The starting design was a nanobody set against a Rhodanobacteraceae protein annotated as phage tail assembly chaperone E, or 41 or 14. All structures and binding effects described here came from computation, and none was measured at the bench.

The target, possibly one domain of the full protein, had this sequence: MIPGAILNLGGTEFTVPPINLRIDFDYKDAIAVLCEPEGNVDFRVYVEAASNVLFALVKRNYPDLTRDQFNDLIDLPMLRPIINGMLHISGYVGRPLEPAATGSASPSPEPASSDSSTPLLDGSPTTSSNV

The starting nanobody had this sequence: QVQLQESGGGLVQAGGSLRLSCAASGNFFRIITMGWYRQAPGKEREFVASITRNGRAKYADSVKGRFTISRDNAKNTVYLQMNSLKPEDTAVYYCAVLVPSRSGSGRLYNYWGQGTQVTVSS

Predicted starting complex, target first:
């Protein structure tokens, strides 16, 4: 599992890695939307960009999570706080947000909580019919 | 392995109520999402309701206002309170859970129960 921020999504802790070069390149336009000041972008445009970027980050550690399952774990009010935190730890500090903490480019954990280590997972995958 | 035990199905007259339960047991860390699906004869399985670990519920339009999903995280049990039942609610109701792999790989799995019959007579 790739190191990252511990996010509580729908009451479950997920380890969500920072933006890497692939995601920076592949989601350049969405990230640009997310870096705009809050009043500059239509809310629906922001939600689309935020959900796309966050889903891409979550899938780095949880490749089996479907978009539909992800959508059920995220409430709209949570998107901006989560994205702002992910941009900060990914080295996007100093973007045109209100004085965001000018963190180093180093992969510092988010200061929000005393997160524990990633839960240990063990067992064989089940090929049960889930459809 | 995760085992799901559904209960609470049966025969009820239109306008009646039933409460379904599903207890999850086995070797798992945490259950992310628990939910209910149903399948009427000759139809595809359809979504009914789901609930996240922190209590956020989602419902199919056909059951909103009549069905209530809840979950007891300590018992790993999900409930479906079905009120104002209609003949079109007749189906086999399946419990489903989303569970992370125990291998530490970040893999996620869906497990299904065997189903419980709900029959609503007019």

Residues are numbered sequentially along each chain, not by an antibody scheme. In the binder's CDR1 loop, Ile32 lay against target Thr12, Phe14 and Leu73. CDR2 hydrogen-bonded, backbone to backbone, with target Gly10 and formed salt bridges with target Asp72 and Asp75. CDR3 met target Asp64, Leu65 and Gln69. This design was the first baseline, meaning the best design so far, from which each variant was made and against which it was judged.

The first variant combined Leu98Ile and Arg102Ser in CDR3. Leu98 had rested on target Gln69, while Arg102 had no lasting contact. The predicted effect was strongly negative, and the nanobody could no longer be placed reliably. Isoleucine branches closer to the backbone than leucine and may have fitted poorly, but the two substitutions could not be separated.

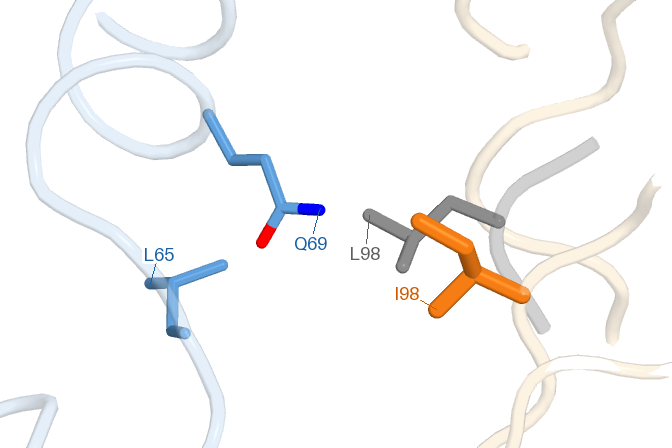
Leu98Ile is shown beside target Leu65 and Gln69, with the old side chain gray, the new one orange and target residues blue. These views use one predicted model apiece and draw its polar contacts as dashes; the text counts only contacts that most of the models share.

Arg102Trp and Tyr109Phe changed CDR3 residues that had no steady partner on the target. The pair was predicted to diminish binding greatly and left no dependable pose. Contacts did not explain this, although both variants so far had removed Arg102, hinting at an indirect role for it.

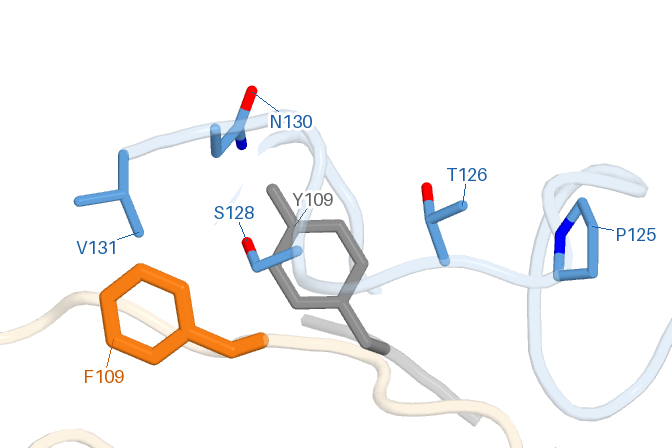
Tyr109Phe is shown with target Pro125, Thr126, Ser128, Asn130 and Val131.

Next came Thr52Phe with Tyr111Phe. In CDR2, Thr52 had sat against target Gly10 and Leu73, whereas Tyr111 in CDR3 only grazed target Ser128 and Asn130. This was a far poorer predicted binder, with no convincing placement. A phenyl ring may have been too bulky for the space threonine occupied.

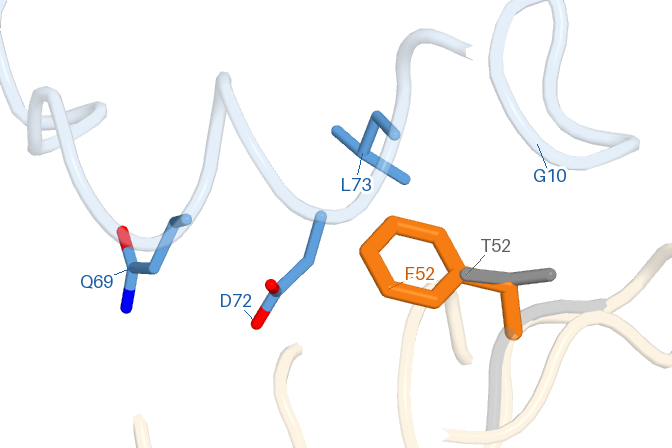
Thr52Phe is overlaid on the baseline pose near target Gly10, Gln69, Asp72 and Leu73.

Asn54Ser and Lys58Asn both fell in CDR2. Asn54 had touched target Gly10 and Gly11, bonding to the Gly10 backbone, and Lys58 had formed a salt bridge with target Asp72. The combination was computed to be highly unfavorable, and its pose was uncertain. Losing the charge pair was a plausible cause, since asparagine is short and neutral.

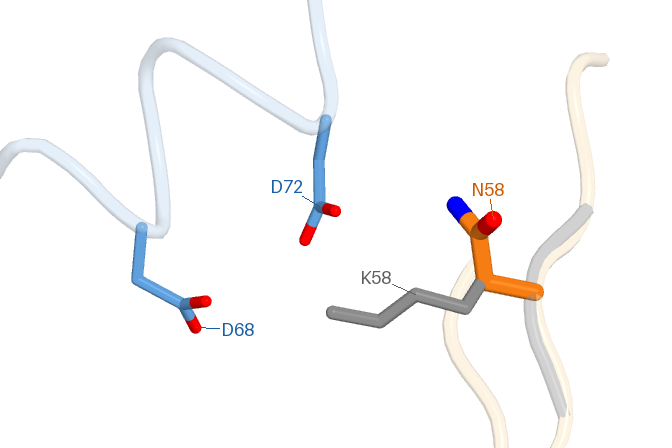
Lys58Asn is overlaid on the baseline pose beside target Asp68 and Asp72.

Another variant paired Thr52Val, at the position facing target Gly10 and Leu73, with Tyr109Phe, where there had been no steady contact. It was predicted to boost binding greatly. The pose shifted, and Val52 touched target Asp72 as well as Gly10 and Leu73. Binder Asn54 gained a hydrogen bond to target Asp75 while leaving Gly11, and Phe109 still had no regular partner. Valine has threonine's shape with a methyl in place of the hydroxyl, which probably suited the nonpolar Leu73, though a contribution from Phe109 could not be excluded. Both substitutions entered the baseline.

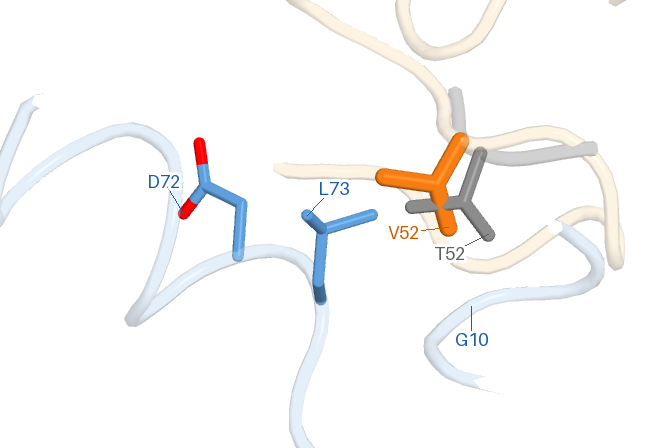
Thr52Val is shown with target Gly10, Asp72 and Leu73.

Gly106Ala and Leu108Ser were then made in CDR3. Gly106 had brushed target Met1 and Asn61 through Pro63. Leu108 had lain against target Tyr62, Asp64 and Leu65, with a backbone hydrogen bond to Asp64. The predicted effect was sharply negative, and no clear pose emerged. Small, polar serine probably could not replace leucine's packing, and alanine may also have restricted the loop.

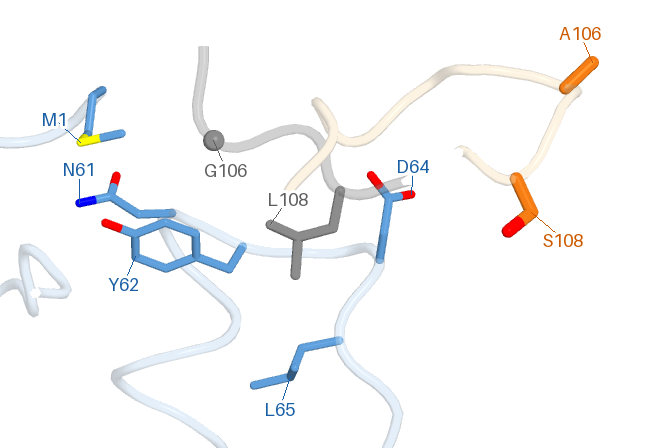
Leu108Ser and Gly106Ala are overlaid on the baseline pose near target Met1, Asn61, Tyr62, Asp64 and Leu65.

Ile32Pro came with Arg56Gln. Ile32 had covered target Thr12, Phe14 and Leu73, while Arg56 in CDR2 had paired with target Asp75 and hydrogen-bonded to the backbone of Asp72 and Leu73. The result was a much poorer predicted binder that could not be positioned with confidence. Proline may have distorted CDR1, and glutamine lacks the charge for a salt bridge.

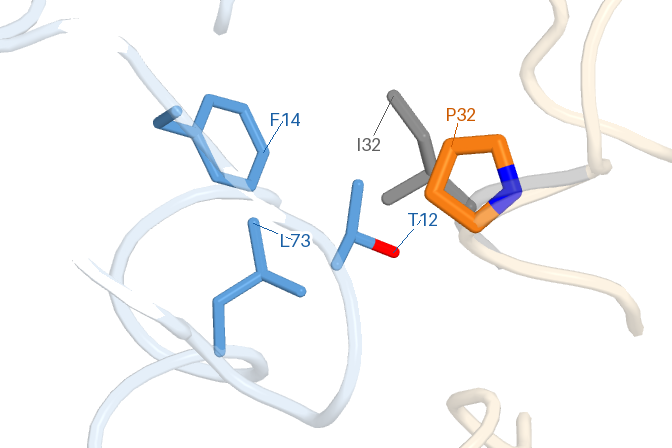
Ile32Pro is overlaid on the baseline pose against target Thr12, Phe14 and Leu73.

Arg53Asn and Arg107Tyr each replaced an arginine. Arg53 in CDR2 had bonded through its backbone to target Gly10 and touched Gly11, and Arg107 in CDR3 had formed a salt bridge with target Asp64. Together they were computed to be very unfavorable, leaving the placement unresolved. Removing positive charge near an acidic surface was one likely reason.

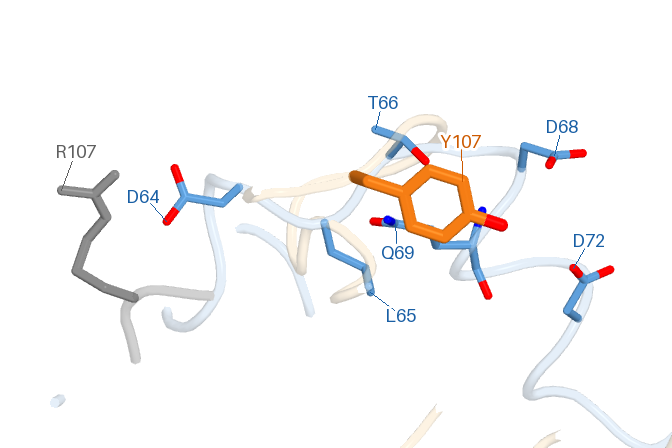
Arg107Tyr is overlaid on the baseline pose near target Asp64, Leu65, Asp68 and Gln69.

Ile32Ala and Val52Ile altered residues that shared target Leu73, with Ile32 also reaching Thr12 and Phe14, and Val52 reaching Gly10 and Asp72. They were predicted to diminish binding severely, and no trustworthy pose remained. Alanine probably left the hydrophobic patch poorly covered, and the extra carbon at position 52 apparently did not compensate.

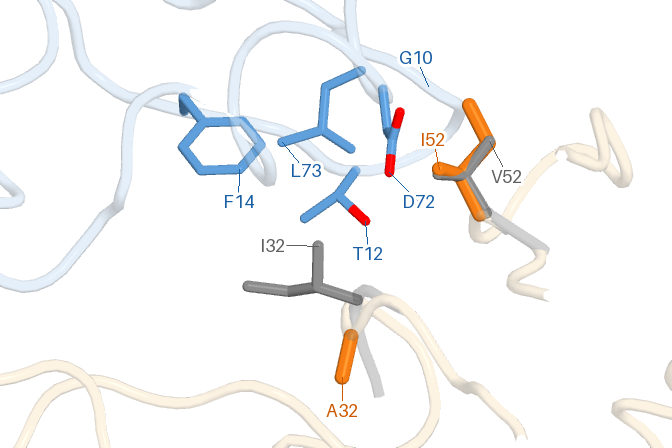
Val52Ile and Ile32Ala are overlaid on the baseline pose with target Gly10, Thr12, Phe14, Asp72 and Leu73.

In the following variant, Asn54Asp accompanied Gly104Tyr. Asn54 had contacted target Gly10 and hydrogen-bonded to Asp75, while Gly104 in CDR3 had just reached target Met1. The predicted effect was strongly negative. In a shifted pose, Asp54 kept its Gly10 contacts but lost the bond to Asp75, against which binder Arg56 now packed. Tyr104 still only skimmed Met1. Aspartate lacks asparagine's side-chain hydrogen-bond donor, and its charge probably repelled Asp75.

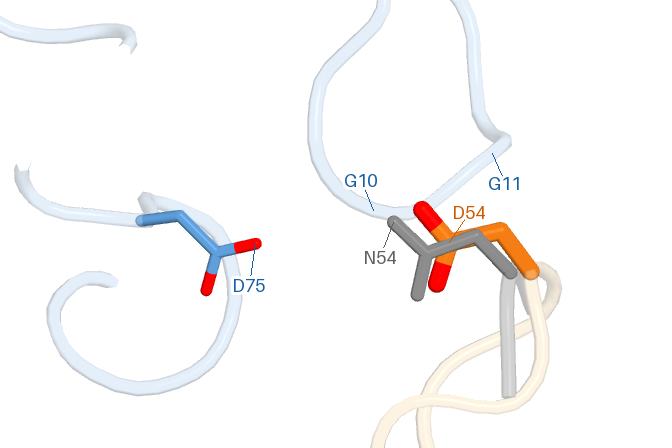
Asn54Asp is shown with target Gly10, Gly11 and Asp75.

Asn54Gly and Arg56Gly removed the CDR2 side chains that had engaged target Asp75. This variant was a poorer predicted binder. The pose moved, Gly54 retained only the backbone bond to target Gly10, and Gly56 made no consistent contact. The lost side-chain interactions probably accounted for the decline. It was milder than with the variant carrying Asp54, suggesting that a like charge could cost more than an absent side chain, although the accompanying substitutions differed.

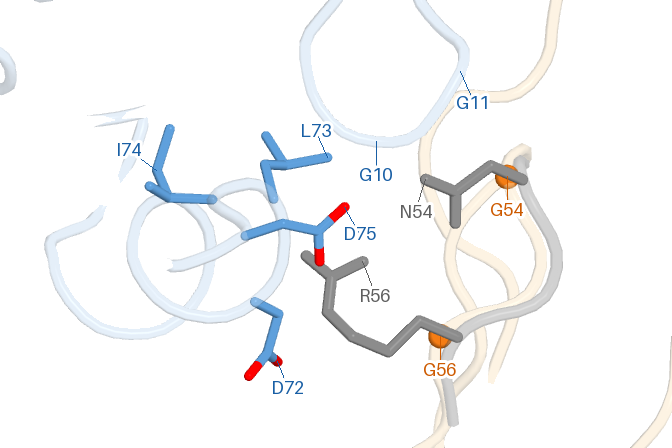
Asn54Gly and Arg56Gly are shown with target Gly10, Gly11 and Asp72 through Asp75.

Ser50Lys and Val52Asn also lay in CDR2. Ser50 had scarcely met target Asp72, and Val52 had nestled against target Gly10, Asp72 and Leu73. The pair was computed to be unfavorable. Lys50 formed salt bridges with target Asp68 and Asp72, and Asn52 bonded to the Asp72 backbone but left Leu73. As the pose shifted, binder Asn54 lost its bond to target Asp75, and binder Arg56 and Lys58 each lost a contact with Asp72. The new polar interactions seemed not to repay those they displaced.

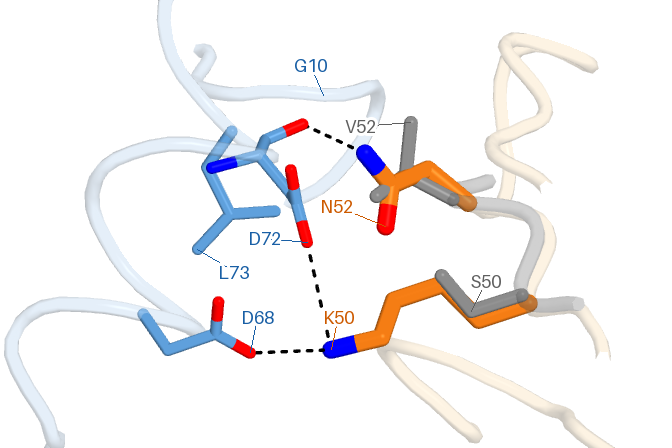
Val52Asn and Ser50Lys are shown with target Gly10, Asp68, Asp72 and Leu73.

Val52Ile was tried again, now with Phe109Tyr. The valine had touched target Gly10, Asp72 and Leu73, and the phenylalanine had no steady partner. The predicted effect was negative. Ile52 kept Gly10 and Leu73 but lost Asp72, and the altered pose broke the bonds from binder Asn54 to target Asp75 and from binder Arg56 to the Asp72 backbone. The larger side chain may have nudged CDR2 away, though the restored tyrosine could also have mattered.

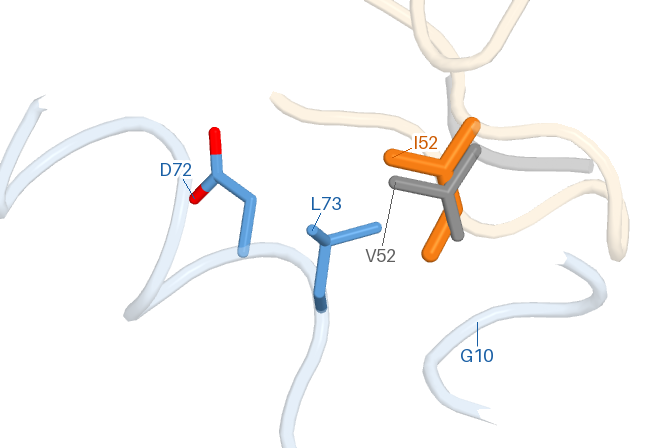
Val52Ile is shown with target Gly10, Asp72 and Leu73.

Pro100Ile and Ser105Asp changed CDR3, where Pro100 had no persistent contact and Ser105 lightly touched target Met1 and Asn61. This variant was a better predicted binder. The pose shifted, Ile100 grazed target Thr12, and Asp105 kept the same faint contacts as serine. Such small differences did not explain the gain, although replacing proline may have let the loop settle differently. Both substitutions were carried into the baseline.

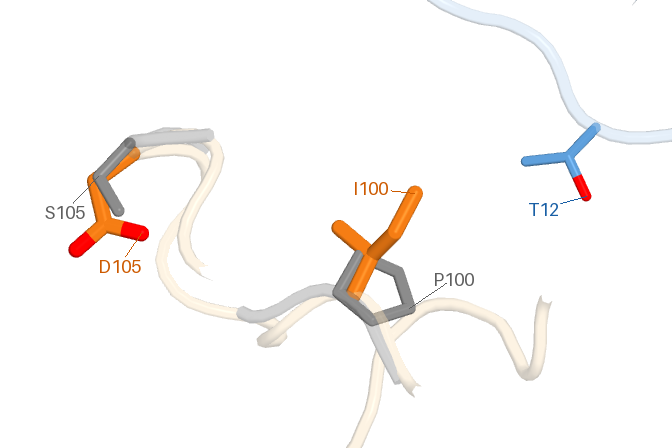
Ser105Asp and Pro100Ile are shown with target Thr12.

Arg53Asn was then combined with Phe109Tyr. Arg53 had bonded to the backbone of target Gly10 and leaned on Gly11, while Phe109 still lacked a regular contact. The substitutions were predicted to diminish binding greatly. Asn53 preserved those contacts and added a hydrogen bond to target Thr12, and Tyr109 found no steady partner, but binder Asn110 lost its bond to target Gln69. That loss or the reduced positive charge may have contributed, though the contacts hardly explained so large a decline.

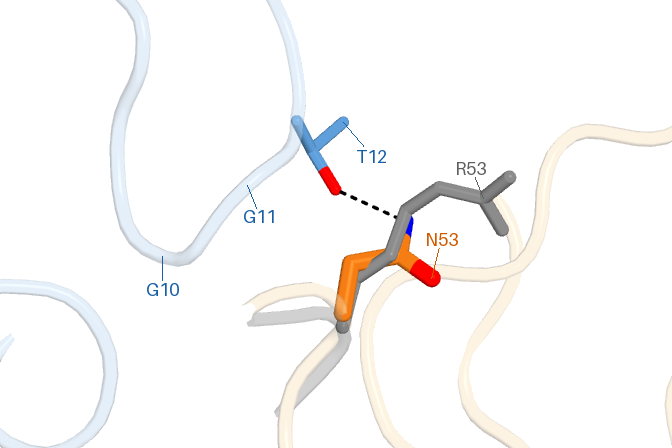
Arg53Asn is shown with target Gly10, Gly11 and Thr12.

Ile32Trp was paired with Asp105Phe. In this baseline, Ile32 had rested on target Phe14 and Leu73, and Asp105 had brushed target Met1 and Asn61. The variant was computed to be highly unfavorable and had no reliable pose. Tryptophan may have been too large for the patch, although the effect of Phe105 was not isolated.

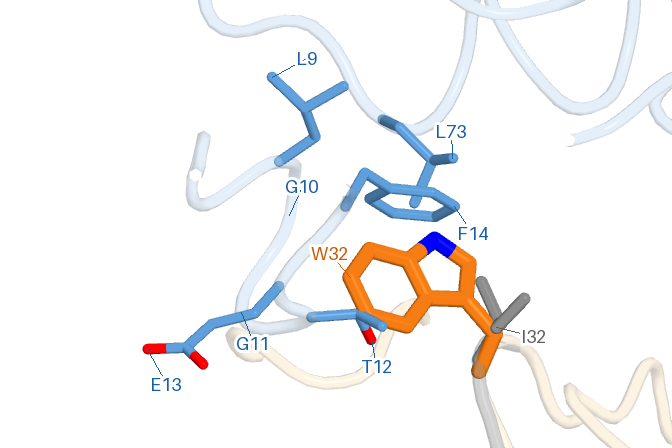
Ile32Trp is overlaid on the baseline pose near target Leu9 through Phe14 and Leu73.

The best design overall carried Thr52Val, Pro100Ile, Ser105Asp and Tyr109Phe. It was a far better predicted binder than the start, and its interface was modelled with moderate confidence.

Its sequence was: QVQLQESGGGLVQAGGSLRLSCAASGNFFRIITMGWYRQAPGKEREFVASIVRNGRAKYADSVKGRFTISRDNAKNTVYLQMNSLKPEDTAVYYCAVLVISRSGDGRLFNYWGQGTQVTVSS

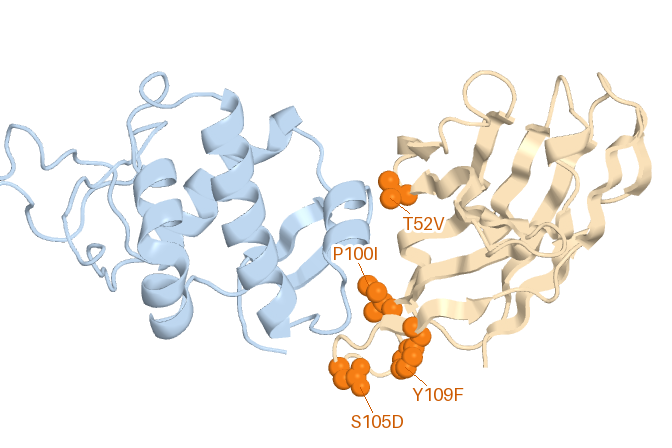
The whole final complex is shown with the target pale blue, the binder pale orange and the side chains that differ from the start as orange spheres.

Because substitutions always came in pairs, the preferences of single positions remained inferences. The predictions favored modestly sized aliphatic side chains around target Leu73, with binder Ile32 also covering Phe14 and binder Val52 fitting beside Gly10 and Asp72. They favored keeping binder Arg53 and Asn54 backbone-bonded to target Gly10, with a neutral hydrogen-bond donor at position 54 facing Asp75. The target's acidic residues were best met by binder Lys58 at Asp72 and Arg107 at Asp64, along with Arg56, which paired with Asp75 in earlier baselines.

In CDR3, the predictions favored Leu108 against target Tyr62 and Leu65, and Leu98 and Asn110 at target Gln69. They also favored binder Ile100, Arg102, Asp105 and Phe109, despite little direct contact. They argued against aromatic bulk at binder positions 32 and 52, alanine or proline at 32, a negative charge at 54, and new polar contacts gained at the expense of existing packing and hydrogen bonds.